# Mutating a nanobody against bacterial DNA primase

The target is a bacterial DNA primase, or possibly one domain of it.

Target sequence: MVEMTMQVPDKLAQRLRPMSPWLATVLELSLVRFKTPAVQTASEIIDFLSTGPSLSDVAAYTVSERAQERLRRLLALNEAGMLSSEEQAELDEIEQIEHIMTLLKAQARKQSAGEANE

Starting nanobody, numbered sequentially rather than by an antibody scheme: EVQLLESGGGEVQPGGSLRLSCAASGLTISKYYMSWYRQAPGKQREWVSTIYKFGSTDYAESVKGRFTISRDNAKNTLYLQMSSLRAEDTAVYYCAAGRELLNPGGQPEYWGQGTLVTVKP

Co-folded model of the target and the binder:
């Protein structure tokens, strides 16, 4: 764990304060530098985290039905061996999102259970 | 067609051990998080353990230190090694597979039919 400090304009600080516990995840999603429509899924997650959700809200979070249906379609194409190169890139980016969200939810479950005592 | 088939359940004395297996077909388990759940009679199904795509594992507090989840990607098979079994571990155990973005609250998309584990005095 590393502490980082920076000066920001007052209006930005007001926007960041509600999402403060989740800011590291918002930054990780932003740093993927999405090049496919997967950016839409990352954006809806960032919007959710920007509302300042509780640990339990984060642990229970799900993406939109649209995002879920898109992933199901890409997985079906993958199993059939029919992904285009563009669709492979999109699936790769969605898998990065899944990795980030898996770690975030694991952290949220640990903090809810009081595992900070370790 | 995705199919998850559990085996290895049975009767065991308290303090005993069992190894559960879950053979998967129609999906590649290394691309999914794989979980074990259990449901005791008259109770809600509860999460037991998960192994994630990159190999990390997580356990319910009630089984931590006694149960070990693992997988063999070459055999496309998930395992649960259970030791130091107790009466409260009596349940039907379910294998499950999911992707984080496809199911809210960690509910996997695919489920097996279950295998019964009975811990007797």
């Amino acid at each position: 764990m590393v502490e980082m400090t920076m000066q920001v304009p007052d209006k930005l600080a007001q926007r960041l304060r509600p999402m403060s516990p989740w800011l590291a995840t918002v930054l990780e999603l932003s740093l993927v530098r999405f090049k496919t429509p997967a950016v839409q899924t990352a954006s809806e997650i960032i919007d959710f985290l920007s509302t300042g959700p509780s640990l339990s809200d984060v642990a229970a979070y799900t993406v939109s039905e649209r995002a879920q249906e898109r992933l199901r379609r890409l997985l079906a194409l993958n199993e059939a061996g029919m992904l285009s190169s563009e669709e492979q890139a999109e699936l790769d980016e969605i898998e990065q999102i899944e990795h980030i969200m898996t770690l975030l939810k694991a952290q949220a479950r640990k903090q809810s259970a009081g595992e900070a005592n370790e | 067609e995705v199919q998850l088939l559990e085996s290895g359940g049975g009767e065991v004395q308290p303090g005993g051990s069992l190894r559960l297996s879950c053979a998967a077909s129609g999906l590649t388990i290394s691309k999914y998080y794989m979980s074990w759940y259990r449901q005791a009679p008259g109770k809600q199904r509860e999460w037991v353990s998960t192994i994630y795509k990159f190999g990390s594992t997580d356990y319910a507090e009630s089984v931590k230190g006694r149960f070990t989840i693992s997988r063999d990607n070459a055999k496309n098979t998930l395992y649960l090694q259970m030791s130091s079994l107790r009466a409260e571990d009596t349940a039907v155990y379910y294998c499950a597979a999911g992707r984080e973005l496809l199911n809210p609250g960690g509910q996997p998309e695919y489920w097996g039919q279950g295998t019964l584990v009975t811990v007797k005095p």

Every structure and binding effect described here is a prediction, and none has been measured.

## L101V

Binder Leu101, in the CDR3 loop, nestles among target Val63, Leu71, Ile97 and Glu98. When the L101V variant is set against the starting design, its predicted binding is inferior.

The variant has no reliable bound structure to inspect. Valine is shorter and branches closer to the backbone, so it may fill this largely hydrophobic pocket poorly. Leucine stays.

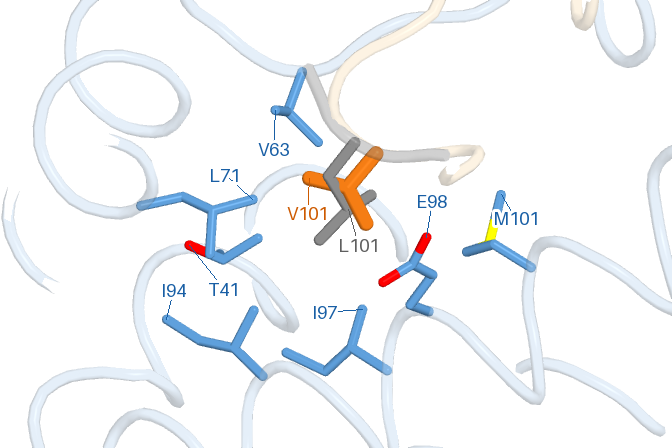
L101V, with the old side chain in gray, the new one in orange, and target residues including Val63, Leu71 and Ile97 in blue. Throughout, dashed lines are the polar contacts of just the one model drawn; the text goes by what most predictions agree on, which may be fewer bonds.

## R99M

Binder Arg99, also in CDR3, rests against target Leu75 and Glu98 and forms salt bridges with target Glu95 and Glu98. With R99M, the binder is a far stronger predicted hit than the starting design.

Methionine gives up the salt bridges but keeps the packing and adds target Leu71. Elsewhere, binder Thr28 gains hydrogen bonds to target Glu79, and binder Lys31 meets target Glu95. A flexible, nonpolar chain probably suits the neighboring leucines better than a charged one. R99M is carried forward.

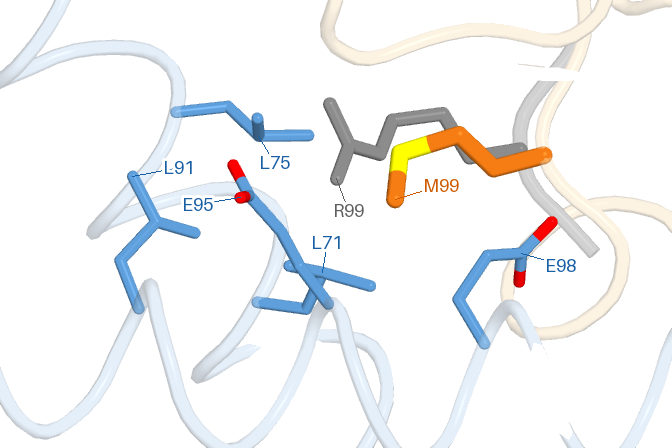
R99M beside target Leu71, Leu75, Glu95 and Glu98.

## G105I

Binder Gly105, further along CDR3, makes no lasting contact with the target. Compared with the best design so far, G105I is predicted to enhance affinity greatly.

Isoleucine lies against target Ala59, Lys105 and Arg109, and its backbone hydrogen-bonds to that of Ala59. Binder Leu101 gains a similar bond to target Val63, while binder Glu100 adds contacts with target Glu98 and Lys105. Replacing glycine plausibly both adds packing surface and steadies the loop. G105I joins R99M.

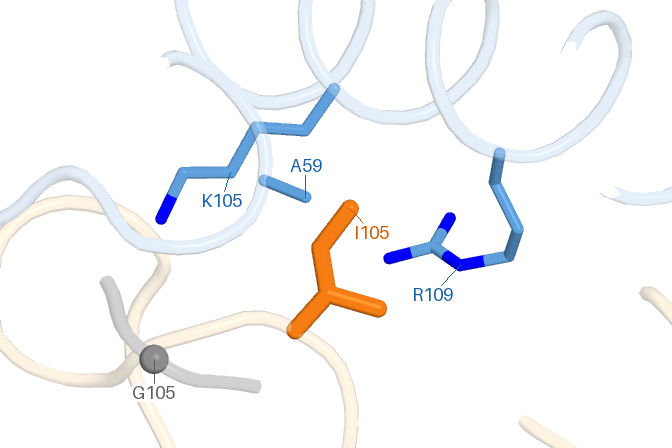
G105I near target Ala59, Lys105 and Arg109, with the old binder overlaid on the new pose.

## L27F

In CDR1, binder Leu27 only grazes target Glu79. If L27F is engineered into the best design so far, the target is expected to find it a looser partner.

The ring makes fuller contact with target Glu79, but CDR3 loses ground: binder Glu100 no longer packs against target Glu98 and Met101, and binder Asn103 loses a backbone hydrogen bond to target Lys105. The extra bulk may shift how the nanobody sits. Leucine is retained.

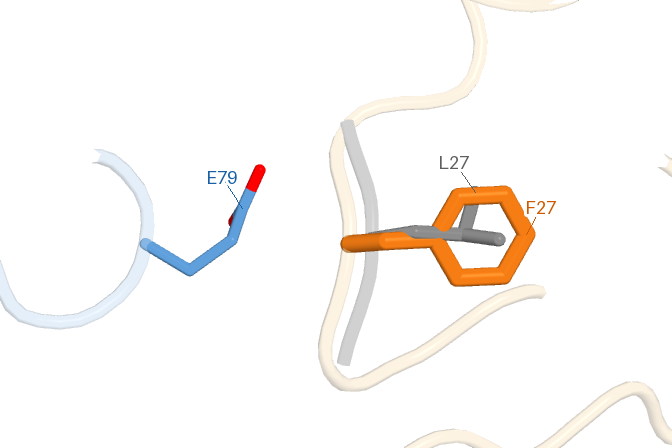
L27F next to target Glu79.

## L102E

Binder Leu102, in CDR3, leans on a target helix at Gln68, Leu71 and Arg72. Carrying L102E, the binder is predicted to bind far worse than the best design so far.

No dependable pose emerges. Although target Arg72 offers an opposite charge, the likely cost of losing leucine's packing and pushing a carboxylate toward target Leu71 seems to dominate. The mutation is dropped.

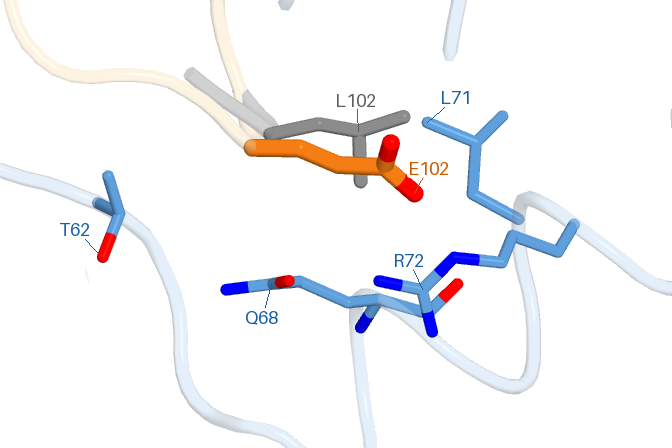
L102E with target Thr62, Gln68, Leu71 and Arg72.

## E100T

Binder Glu100, in CDR3, touches target Glu98, Met101, Thr102 and Lys105. It makes backbone hydrogen bonds to that glutamate and lysine, plus a salt bridge with the lysine. Should E100T be adopted, the prediction is that the target will be held more weakly.

Threonine keeps the backbone bonds and adds hydrogen bonds to target Glu98 and Thr102, but loses the salt bridge and the packing against target Glu98 and Met101. The new polar contacts may not repay the lost packing and the cost of stripping water from a hydroxyl. Glutamate stays.

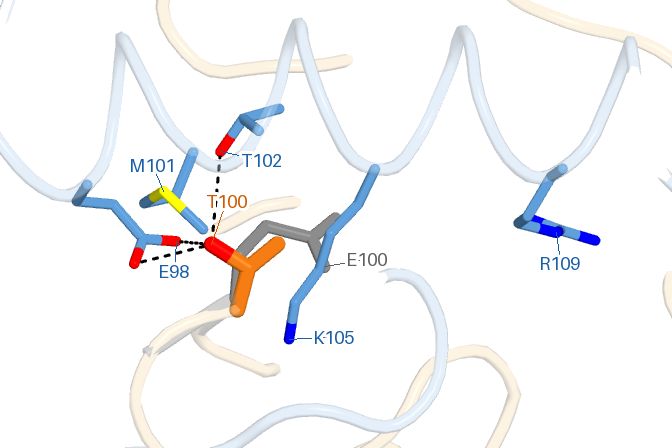
E100T among target Glu98, Met101, Thr102 and Lys105.

## Y52M

Binder Tyr52, in CDR2, sits against target Thr102. Set against the best design so far, the Y52M variant shows far inferior computed binding.

Methionine merely brushes target Thr102 and Arg109. Other contacts disappear too, including the salt bridge from binder Lys53 to target Glu95. A broad, rigid ring probably braces this side of the interface in a way a flexible chain cannot. Tyrosine is kept.

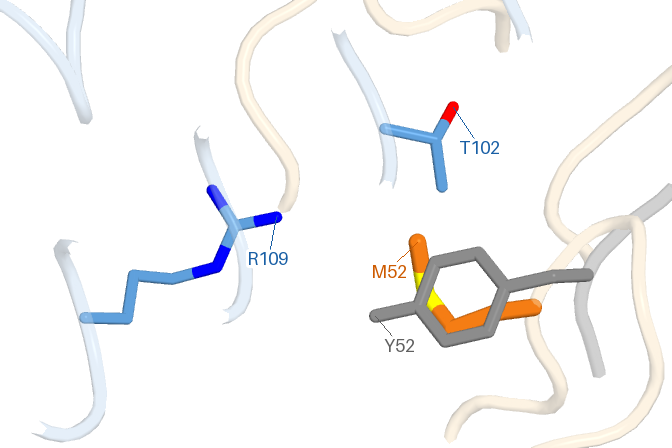
Y52M beside target Thr102 and Arg109.

## L101W

Binder Leu101 now fits among target Val63, Leu71, Ile97, Glu98 and Met101, with backbone hydrogen bonds to Val63 and Glu98. With L101W, the binder is modelled as a much weaker hit than the best design so far.

Its placement on the target is uncertain. Tryptophan is probably too large for the pocket, which, together with the valine result, suggests a narrow tolerance for size and shape. The mutation is set aside.

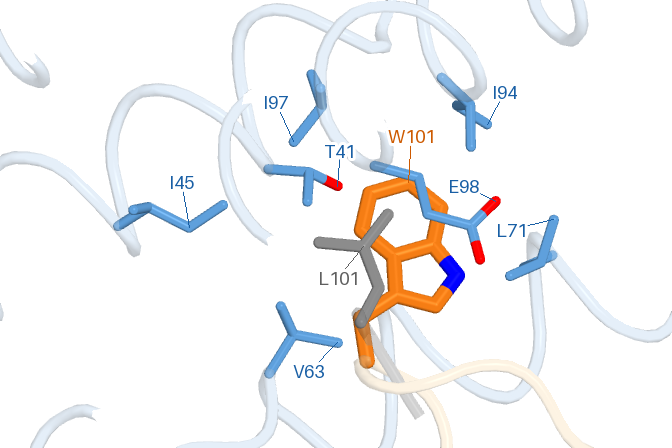
L101W with target residues including Ile45, Val63, Leu71 and Ile97.

## F54I

Binder Phe54, in CDR2, contacts target His99. Relative to the best design so far, F54I is predicted to reduce affinity.

Isoleucine meets target Thr102 and Leu103 instead. Binder Tyr52 trades its packing on target Thr102 for Arg109, and binder Lys53 loses its salt bridge. Contact between the phenylalanine and histidine rings may help position CDR2. Phenylalanine stays.

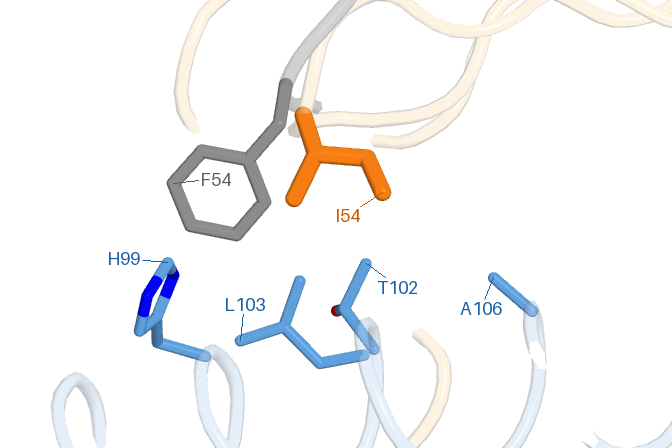
F54I near target His99, Thr102 and Leu103, with the old binder overlaid on the new pose.

## L102Y

This design returns to binder Leu102, which lies against target Gln68, Leu71 and Arg72. If L102Y is built in, the target is predicted to find the binder a far looser partner.

Tyrosine keeps target Gln68 and Leu71, leaves Arg72, and reaches Val63, Ala67 and Ile94. Contacts also reshuffle elsewhere, with binder Thr28, Tyr52 and Lys53 losing interactions as others form. The larger ring touches more of the target, but accommodating it may disturb the overall fit. The mutation is not kept.

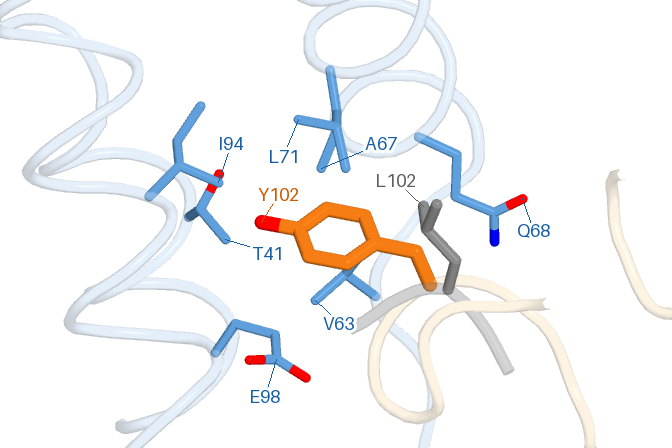
L102Y among target Val63, Ala67, Gln68, Leu71 and Ile94.

## L101N

Asparagine is close in size to binder Leu101, which occupies the pocket around target Val63, Leu71 and Ile97. Carrying L101N, the binder is expected to bind far worse than the best design so far.

There is no trustworthy pose from which to read new contacts. Burying a polar amide among hydrophobic side chains is generally costly, so a similar size is probably not enough. Leucine remains.

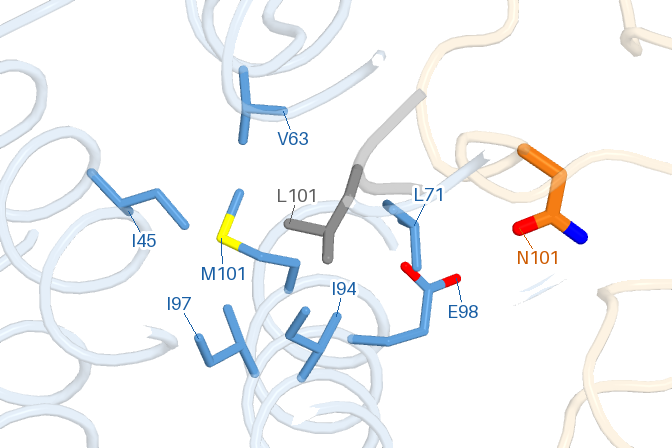
L101N overlaid on the earlier design's pose, near target Val63, Leu71, Ile97 and Met101.

## I105P

Binder Ile105 touches target Ala59, Lys105 and Arg109 and shares a backbone hydrogen bond with Ala59. Should I105P be adopted, the target is predicted to be held more tightly.

Proline has no backbone NH to donate, and the hydrogen bond goes, along with some neighboring CDR3 contacts. Its ring settles against target Ala59 and Ala60, while binder Tyr32 gains contact with target Leu75. The progression from glycine to isoleucine to proline suggests that restraining the loop matters more than that bond. Proline is carried forward alongside R99M.

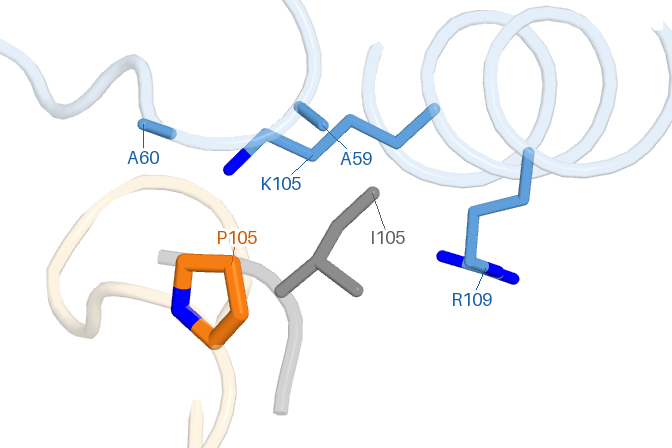
I105P with target Ala59, Ala60, Lys105 and Arg109.

## L102E in the Pro105 background

With the proline in place, binder Leu102 still rests on target Gln68, Leu71 and Arg72. When L102E is set against this updated design, its modelled binding is far inferior.

Once again, no clear bound arrangement appears. A stiffer loop apparently does not make charge any more welcome at this packing site. Leucine stays.

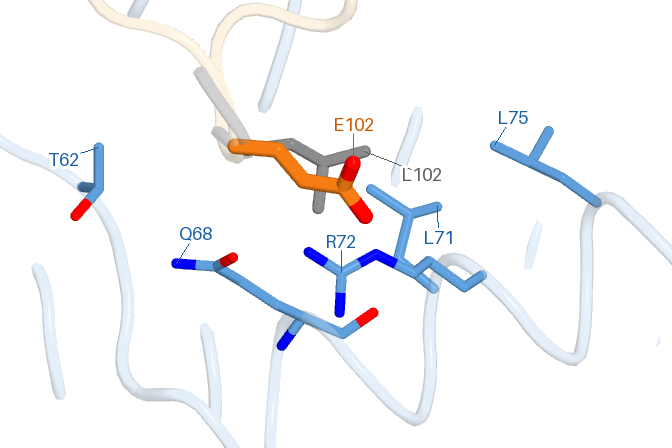
L102E beside target Gln68, Leu71, Arg72 and Leu75.

## L101Y

Binder Leu101 retains its pocket contacts and its backbone hydrogen bonds to target Val63 and Glu98. With L101Y, the binder is a far weaker predicted hit than the best design so far.

Tyrosine reaches target Thr41, Ala67 and Ile94 and hydrogen-bonds to the threonine, but the backbone bonds vanish. Binder Lys31, Tyr32 and Glu100 also lose contacts. The long ring probably fits only by displacing the loop, and the mutation is dropped.

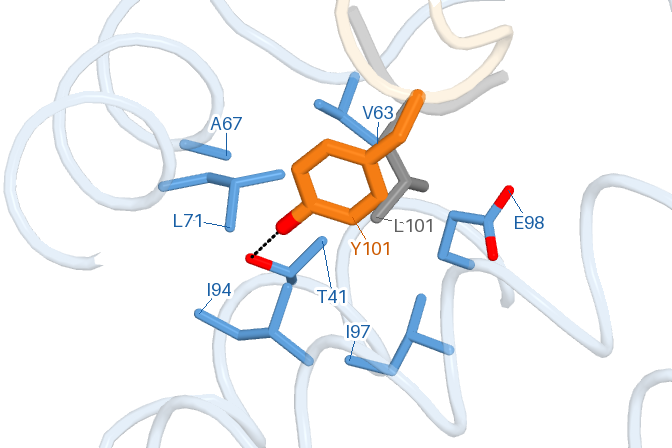
L101Y among target Thr41, Val63, Ala67, Leu71 and Ile94.

## E100V

Binder Glu100 now lies against target Glu98, Thr102 and Lys105, still forming a salt bridge with the lysine. Compared with the best design so far, E100V is predicted to roughly preserve affinity.

Valine keeps the backbone hydrogen bonds and contacts target Glu98, Met101 and Lys105. Nonpolar packing may compensate for the missing salt bridge in a way the similarly shaped threonine does not, although that design has a different residue at binder position 105. With no clear gain, glutamate stays.

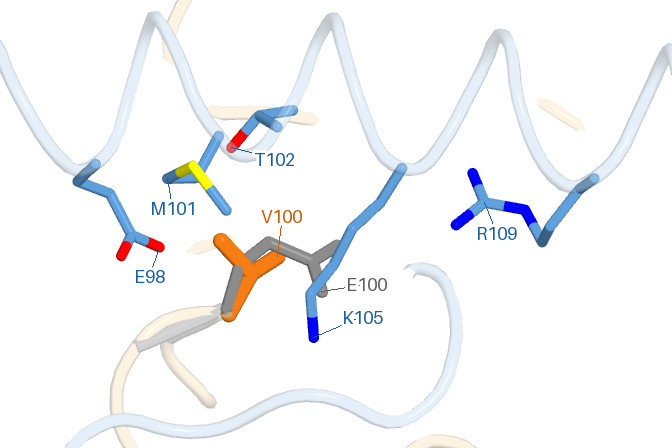
E100V next to target Glu98, Met101, Thr102 and Lys105.

## K53N

Binder Lys53, in CDR2, forms a salt bridge with target Glu95. If K53N is introduced, the target is expected to find the binder an essentially unchanged partner.

Asparagine only skims target Glu95 and Glu98, while binder Thr28 gains a hydrogen bond to target Asn78. Either the salt bridge contributes little, or the new bond may offset its loss. Lysine is retained.

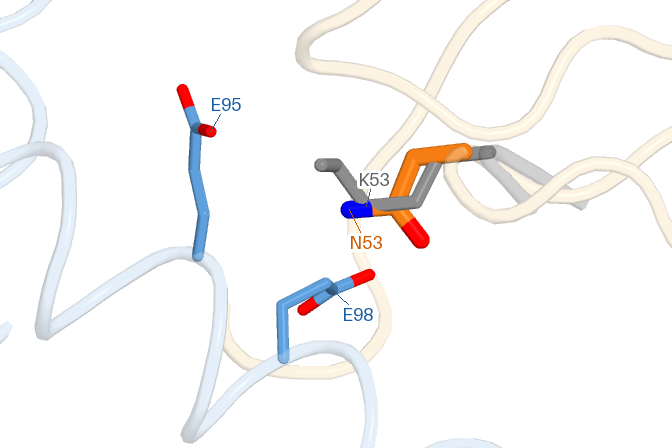
K53N near target Glu95 and Glu98.

## M99I

Binder Met99 now contacts target Leu71 and Glu98. Carrying M99I, the binder is predicted to bind far worse than the best design so far.

Isoleucine touches target Leu75 instead. CDR2 gains contacts with target Glu98, but binder Tyr32 loses target Leu75 and binder Glu100 loses its salt bridge. Hydrophobicity alone seems insufficient: methionine's slender chain probably reaches where a shorter, branched one cannot. Methionine stays.

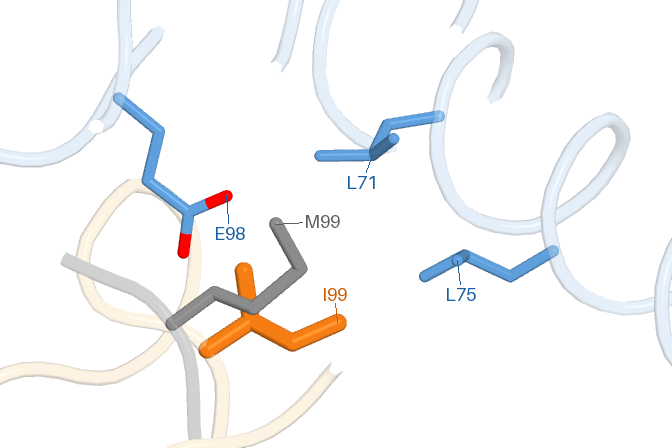
M99I beside target Leu71, Leu75 and Glu98.

## R99M+G105P

The best design of the series carries R99M+G105P, with position 105 reached by way of isoleucine. It is predicted to bind far better than the start, and its interface is modelled with confidence.

Final sequence: EVQLLESGGGEVQPGGSLRLSCAASGLTISKYYMSWYRQAPGKQREWVSTIYKFGSTDYAESVKGRFTISRDNAKNTLYLQMSSLRAEDTAVYYCAAGMELLNPPGQPEYWGQGTLVTVKP

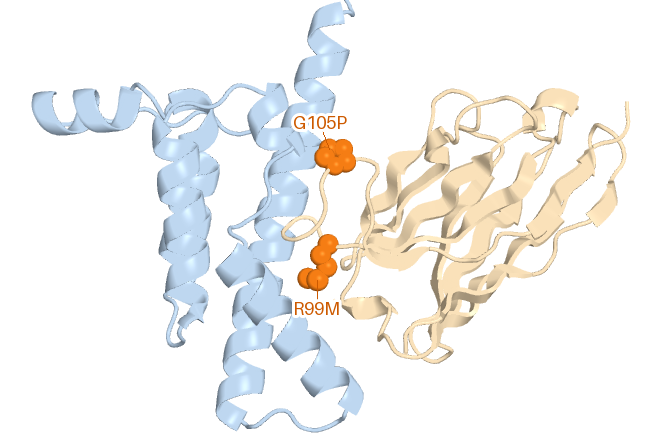
The final complex, with the target in pale blue, the binder in pale orange, and side chains that differ from the start as orange spheres.

## What this target wants from a binder

The predictions favor a closely fitted hydrophobic core in CDR3. Binder position 99 does best with long, unbranched methionine, and positions 101 and 102 with leucine, all converging on target Leu71. At binder position 105, they favor a rigid proline against target Ala59 and Ala60. In CDR2, they prefer aromatic rings, with binder Tyr52 against target Thr102 and binder Phe54 against target His99.

The salt bridges tested look more negotiable. Binder position 53 accepts asparagine, and position 100 accepts valine, though threonine fares worse.

On the binder, the predictions argue against smaller, polar or aromatic replacements at 101, a negative charge or a large ring at 102, branching near the backbone at 99, and extra bulk at 27. They tend to favor side chains that fit their own site while leaving the rest of the interface well seated.